Substitutions in a minibinder against nodulation protein L

Target, nodulation protein L: MKELLKRLTDSDRSFAAEWQKMLSGELYEAANPKFGELLAATRRIVRRFNDLDPGDSDEMDSLLRSMLGSAGRNIHVNQPFRCDYGCNISVGDNFFANFNLTILDETRVTFGDRVLIGPNVSIYTACHPLDPRARATFDEWAEPVTVGNDVWIGGNAVILPGVTIGDGAVIGAGSVVTHDVAPGAIVAGNPAKPLNKP

Starting binder, 79 residues: SREEVLRSLSDDELDFLARMRQFVEAGPEGMEEFVERVPGMSREEFEAMMRRIMSNPEKAELLENVGWKELIDYKEARS

A model of the two together, with the target as the first chain:
Amino acid sequence: MKELLKRLTDSDRSFAAEWQKMLSGELYEAANPKFGELLAATRRIVRRFNDLDPGDSDEMDSLLRSMLGSAGRNIHVNQPFRCDYGCNISVGDNFFANFNLTILDETRVTFGDRVLIGPNVSIYTACHPLDPRARATFDEWAEPVTVGNDVWIGGNAVILPGVTIGDGAVIGAGSVVTHDVAPGAIVAGNPAKPLNKP
Amino acid sequence: SREEVLRSLSDDELDFLARMRQFVEAGPEGMEEFVERVPGMSREEFEAMMRRIMSNPEKAELLENVGWKELIDYKEARS
Repeated sequence: MKELLKRLTDSDRSFAAEWQKMLSGELYEAANPKFGELLAATRRIVRRFNDLDPGDSDEMDSLLRSMLGSAGRNIHVNQPFRCDYGCNISVGDNFFANFNLTILDETRVTFGDRVLIGPNVSIYTACHPLDPRARATFDEWAEPVTVGNDVWIGGNAVILPGVTIGDGAVIGAGSVVTHDVAPGAIVAGNPAKPLNKP
Repeated sequence: SREEVLRSLSDDELDFLARMRQFVEAGPEGMEEFVERVPGMSREEFEAMMRRIMSNPEKAELLENVGWKELIDYKEARS
């Protein structure tokens, strides 16, 4: 995928501009077929990762690192894992994600060190206009997600575009996080609300 | 081994982990009760405890891989 991205952006200035709009949060034309080529390339790597024997830890680590934009030491992601591009995801040291992690990384999703993610967590960066006519003509923009250090995201949580989760925060299981979470906060519910006082 | 990790927990670490597992396993309705019973730990103290637990991968794993009842039973047996 990363080599394909370089070829497509080097050979097609119009697509390179659309790629940069996606990363920067500007409206971009998601219908450009080169986005589909990149999505398919990542899906092939994701399929290989998810098909490995779970005892093949070196191969799992190598494939995972080939998808991610950057990764620290001692990372582990239980199969299955899914993402749109992978190259917009950065993880720190001692990252652990349980099975069925899904990251829609149209723009940057950044994790600090020592992040623990429960099963079936979804992280979204893709945004769509509320106006149906705007959705029909200009497709999408993306807003980044940033997760700090020492964060635990409980299973079945959903993290919406543009959210920052502060260091040491805990996201209760089944929560929908619609707004930033302060450092050391415990949040839960849909929409997630703080449970502990400042 | 898990038994060795559990023996390595300080009393405050074991208390914290058991409460966090109970909190996460209780779902949305149990969370209101958790807020009323979270002992007077500031957000700064909570952040520091999370850093302490998460800095030891074996202890951090307990957040995902041990049930609250197992922790409560172990806590009762140890005390």

The site was a surface of short strands and loops, with a hydrophobic band running through target L116, W152, V170, I186 and L195. In the starting model, binder helix 2 laid M20 and V24 against target W152, and F23 against target I186 and L195. Helix 3 covered that same end of the band with M31, F34 and V35. Helix 4 followed a charged border formed by target R114, D150 and D167, while helix 5 brought L63 and E64 up to target L116 and W152. Binding was never measured; all structures and outcomes here are computed predictions.

Each step was compared with the reference, meaning the best design up to that point.

1. L63A, in helix 5, was predicted to be advantageous. The leucine had rested on target L116 and W152, which the alanine only grazed. Elsewhere, binder R21 reached target W152, F23 reached V170 and M31 reached A173, while binder R43 lost its contacts with target A185 and K197 and its hydrogen bond to the N196 backbone. Removing bulk may have let helices 2 and 3 settle more closely onto the hydrophobic band. This design became the reference.

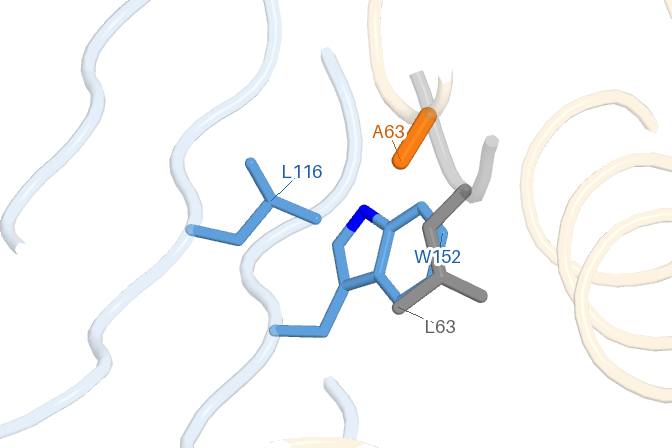
L63A beside target L116 and W152, with the old side chain in gray, the new one in orange and target residues in blue. Throughout, dashed lines are the polar contacts of just the one model drawn; the text follows the consensus of the predictions, so the two can differ.

2. E64R/N65K, also in helix 5, ranked far lower. Binder E64 had lain against target F96, L116, I117 and G118 and hydrogen-bonded to N98 and W152, and binder N65 had also bonded to target N98. The variant could not be placed reliably on the target. Long cationic side chains cannot accept hydrogen bonds as glutamate and asparagine can, which is a plausible cause, but the effects of the two substitutions could not be separated. Neither was kept.

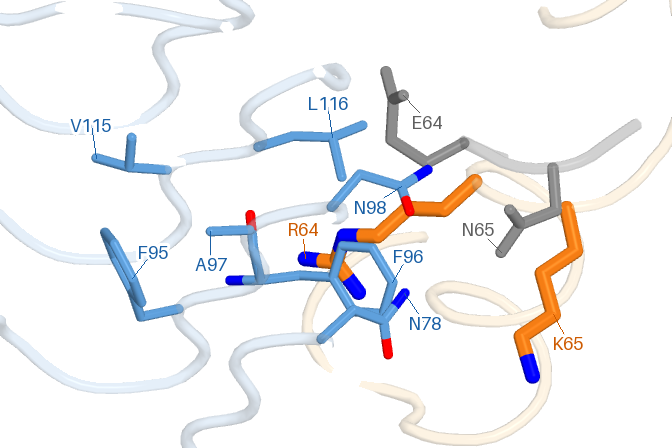
E64R/N65K laid onto the earlier design's pose, near target N78, F96, N98 and L116.

3. With E64A, the design was predicted to bind worse. Alanine preserved the backbone hydrogen bond to target N98 and the contact with F96, but gave up the side-chain bonds to N98 and W152 and the packing against L116, I117 and G118. Binder N65 also lost its bond to target N98. New contacts elsewhere, including binder M54 on target F96, apparently did not compensate in this background, and the reference stood.

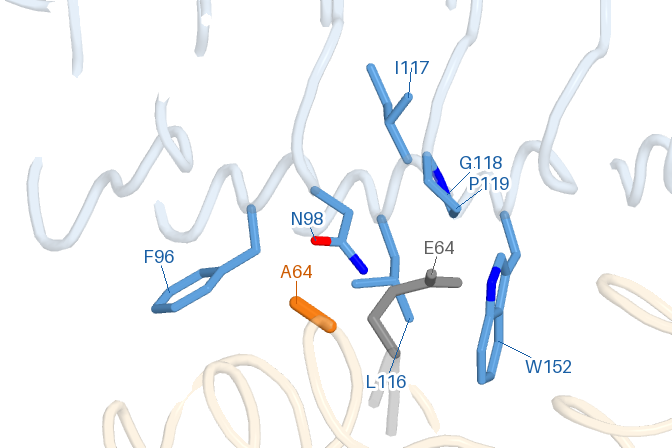
E64A with target F96, N98, L116 and W152 among the surrounding residues.

4. E47A, in helix 4, was predicted to be severely damaging and was dropped. The glutamate had sat against target D150, so removing a like charge might have been expected to help. Instead, the binder no longer had a well-defined position on the target. The contacts of E47 did not explain this.

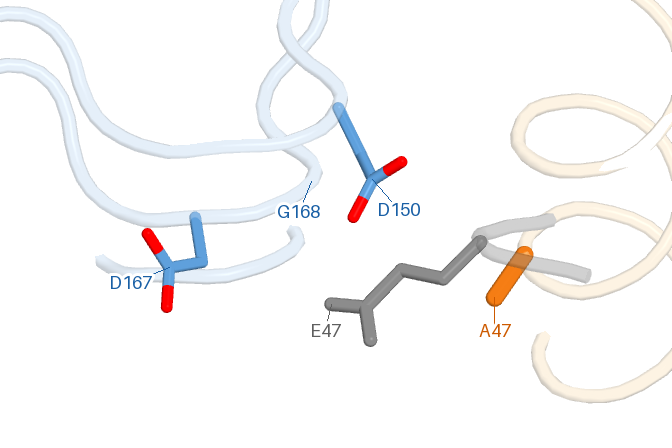
E47A opposite target D150, D167 and G168.

5. The modelled interface deteriorated sharply with R21S, in helix 2. The arginine had leaned on target W152, whereas serine made no consistent contact with the target. Arginine can cover an indole ring with its aliphatic stem and flat guanidinium group, and serine was probably too short to do so. R21 stayed.

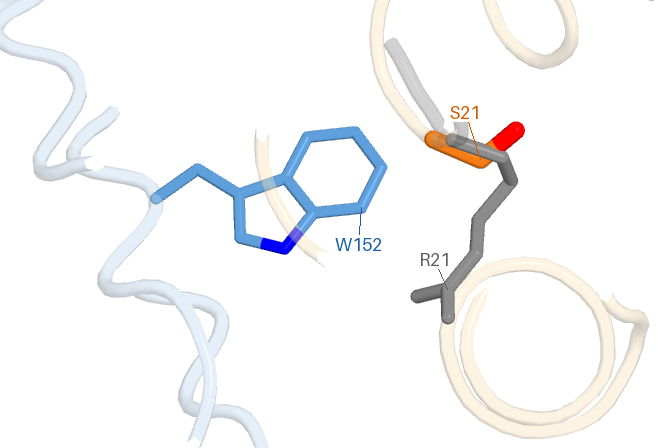
R21S next to target W152.

6. E47D ranked far below the reference and was set aside. Aspartate retained the negative charge of the glutamate that had touched target D150, on a side chain shorter by one methylene, yet no dependable placement of the binder emerged. Charge alone therefore seemed insufficient to replace glutamate in this reference.

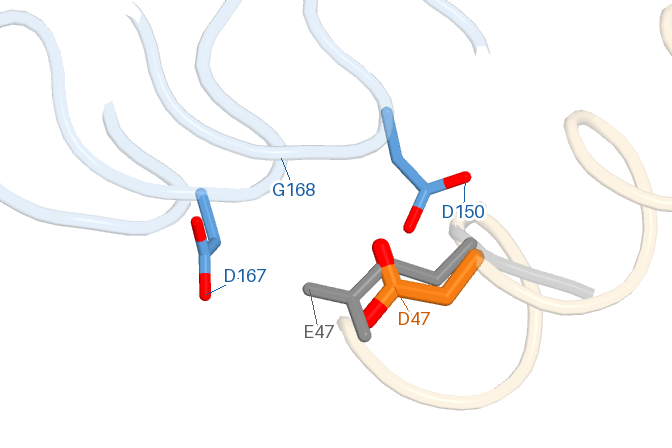
E47D with target D150, D167 and G168.

7. F23P, in helix 2, was predicted to bind far worse. The phenylalanine had spread across target V170, G172, I186 and L195; with proline, the arrangement of the complex became uncertain. Proline offers less hydrophobic reach and lacks the amide hydrogen that a helix needs, so it may have disturbed both the contact and the helix presenting it. The reference was unchanged.

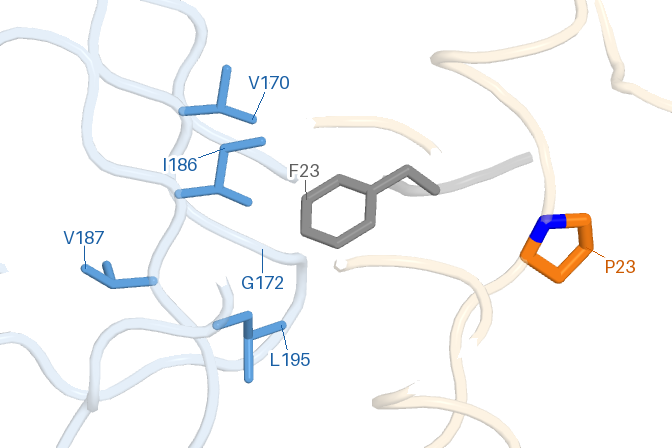
F23P superposed on the earlier design's pose, with target V170, G172, I186 and L195.

8. For E47P, the prediction was a large deterioration. Proline touched target G168 in place of D150. Binder R43 lost its salt bridge to target D167, and in helix 5, E64 left target G118 and N65 lost its bond to target N98. Binder V24 and R43 picked up target G154 and P198, respectively. Such scattered changes would fit a distortion of helix 4 that shifted the binder, and the substitution was discarded.

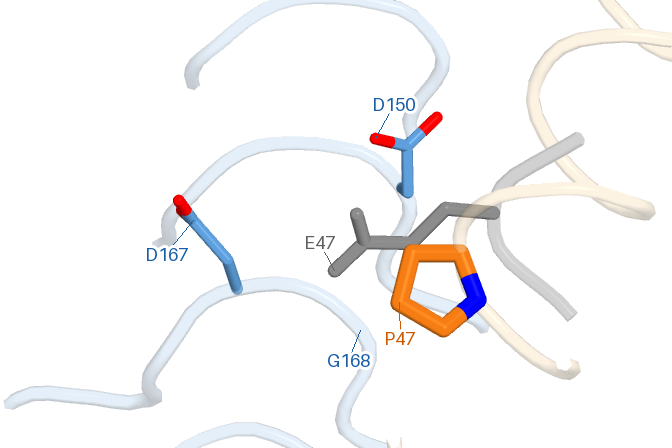
E47P near target D150, D167 and G168.

9. E61D, in helix 5, ranked lower and was not retained. Both glutamate and aspartate lay against target F96, so the contacts gave no clear explanation. The shorter side chain may have offered the ring less aliphatic surface.

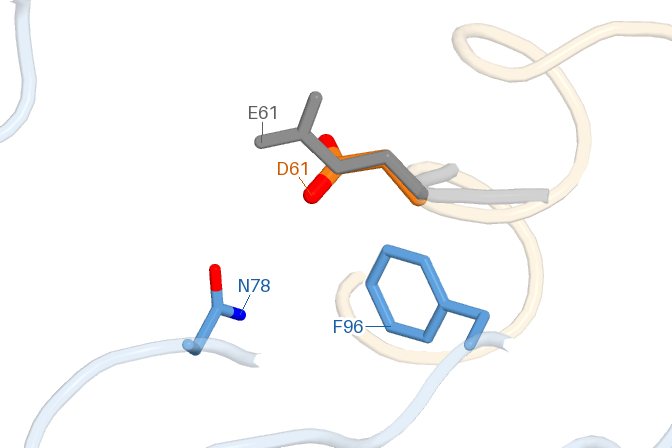
E61D alongside target N78 and F96.

10. R43N, in helix 4, was predicted to be strongly damaging. The arginine had formed a salt bridge with target D167 while lying along P183 and G184. Asparagine, shorter and neutral, lost the bridge and scarcely reached that loop, and binder M31 came away from target G172 and A173. Arginine's reach, perhaps helped by its charge, seemed to steady this edge of the interface, and R43 remained.

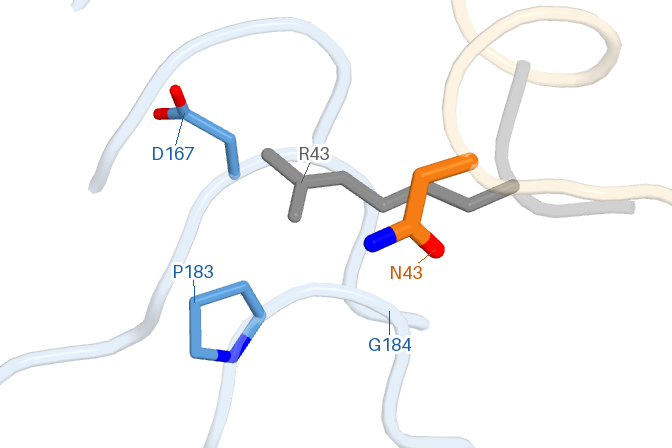
R43N with target D167, P183 and G184.

11. The modelled interface improved with F23L. Leucine held on to target I186 but gave up the ring's contacts with V170, G172 and L195. In helix 3, P28 now met target G189, and M31 gained target L195 while leaving A173. Unlike proline, leucine is well suited to a helix, and its smaller size relative to phenylalanine may have given helix 3 room to settle. L63A with F23L became the reference.

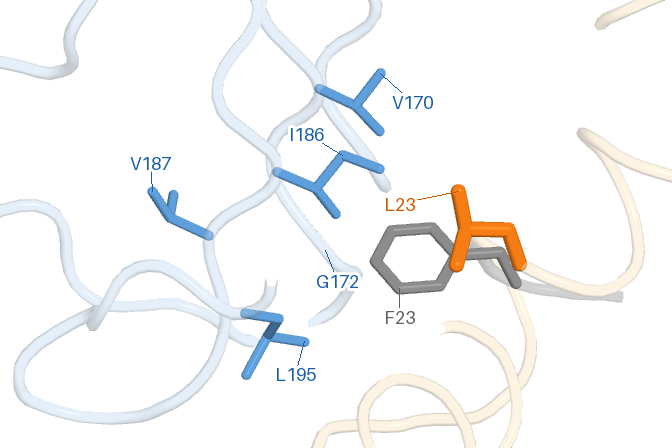
F23L among target V170, G172, I186 and L195.

12. V24S/M54I was predicted to bind much worse. In helix 2, V24 had rested on target W152 and made a main-chain hydrogen bond with A173; in helix 4, M54 had reached target N94, R114 and L116. The variant had no trustworthy docked position. Serine removed hydrophobic surface, and β-branched isoleucine lacks methionine's reach and flexibility, so either or both could have been responsible. The pair was dropped.

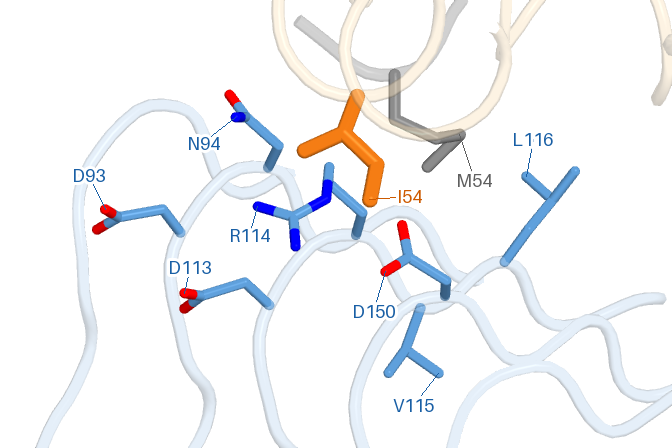
M54I from the V24S/M54I variant, laid onto the earlier design's pose, with target N94, R114, L116 and D150.

13. E47A, now made on the reference containing L23, ranked higher and was carried forward. Alanine hardly reached target D150, and the close approach of like charges was gone. Binder V35 gained target I186, although binder R43 lost its salt bridge to target D167. Relief of repulsion may have contributed, but it cannot be the whole explanation, since the same substitution had ranked far lower in step 4. The backgrounds differed only by F23L, so the predicted effect at position 47 depended on a residue in another helix.

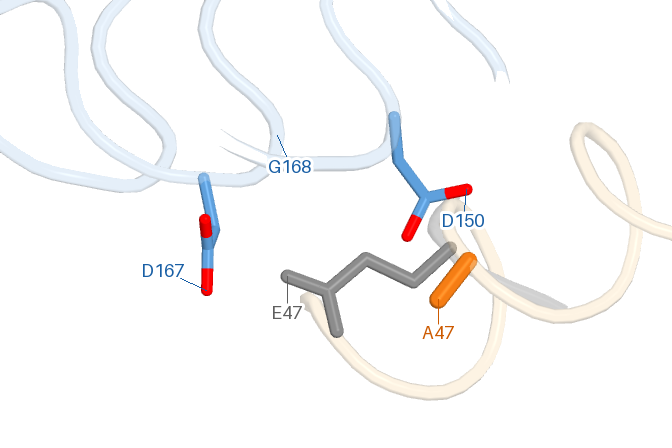
E47A in the L23 background, facing target D150, D167 and G168.

14. Together, R51E/E64A were predicted to be advantageous. In helix 4, R51 had placed a positive charge beside target R114; glutamate kept the contact with a complementary charge, though no salt bridge appeared. A64 again retained target F96 and the backbone bond to N98 while losing the side-chain hydrogen bonds, and binder M54 gained target F96. Because E64A alone had ranked lower in step 3, removal of the repulsion at position 51 is a tempting explanation. However, the background had changed and R51E was never tried alone, so the gain belonged to the pair. Both entered the reference.

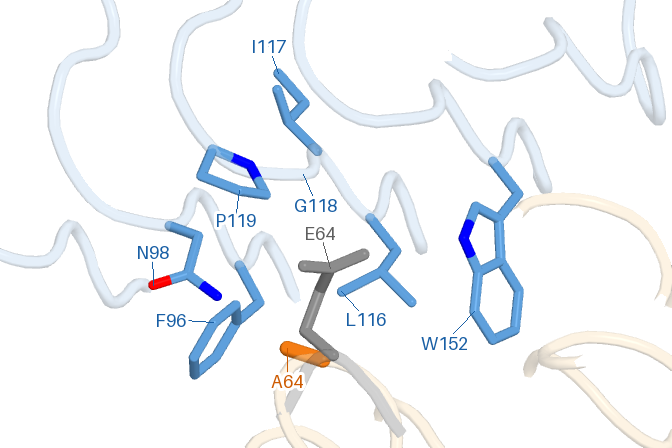
E64A from the R51E/E64A variant, with target F96, N98, L116 and W152.

15. N65Q, in helix 5, was predicted to bind worse. Asparagine had hydrogen-bonded to target N98, whereas glutamine only brushed N78 and N98. Binder R43 also lost target P183. The extra methylene probably carried the amide out of bonding position, and N65 was kept.

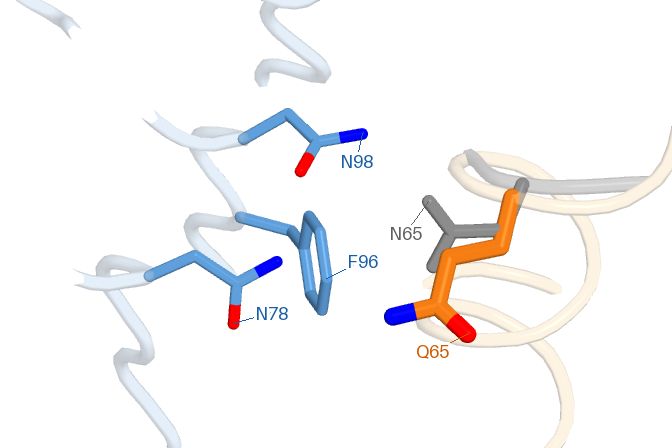
N65Q close to target N78, F96 and N98.

16. V24Y ranked much lower and was not adopted. Tyrosine lay against target G154 and A173, without valine's contact on W152 or the main-chain hydrogen bond to A173. Binder V35 came off target I186, and binder R43 off target P183. The ring was probably too large for a place where the two backbones approached closely.

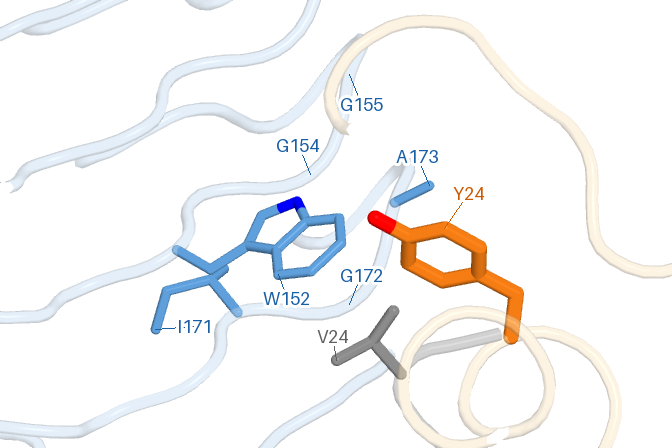
V24Y with the old binder laid onto the new pose, showing target W152, G154, G172 and A173.

The best design overall was that of step 14, F23L/E47A/R51E/L63A/E64A, which ranked far above the start and had a confidently predicted interface.

Final binder: SREEVLRSLSDDELDFLARMRQLVEAGPEGMEEFVERVPGMSREEFAAMMERIMSNPEKAELAANVGWKELIDYKEARS

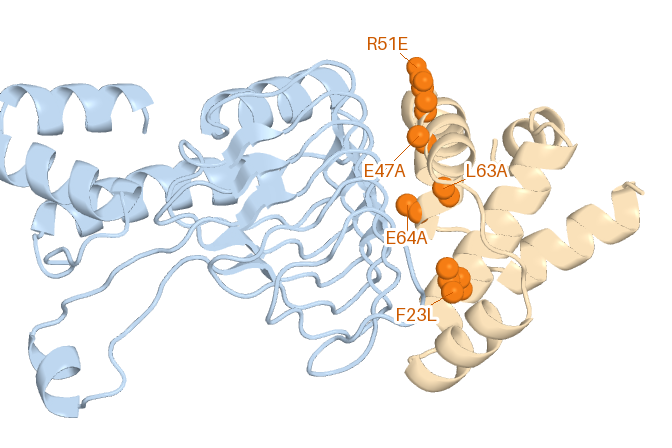
The whole final complex, with the target in pale blue, the binder in pale orange and side chains that differ from the start as orange spheres.

Against this target, the predictions favor close hydrophobic coverage without excess bulk. Binder L17, M20, R21 and V24 surrounded target W152, with long arginine preferred to serine at 21 and compact valine to tyrosine at 24. Binder L23, M31 and V35 covered the patch around target I186 and L195, and binder F46 lay on target V170. Leucine was preferred to phenylalanine at 23, and alanine to leucine at 63. Around target F96, the favored design placed M54, A60, E61 and A64.

At the polar borders, the predictions favor a long arginine at binder position 43, asparagine at 65 to bond with target N98, and glutamate at 51 facing target R114, the last supported only together with A64. Alanine at 47, opposite target D150, was favored only once L23 was present. They disfavor proline at 23 or 47, the basic pair R64/K65, the combination S24/I54, and even the small changes in length made by E47D, E61D and N65Q.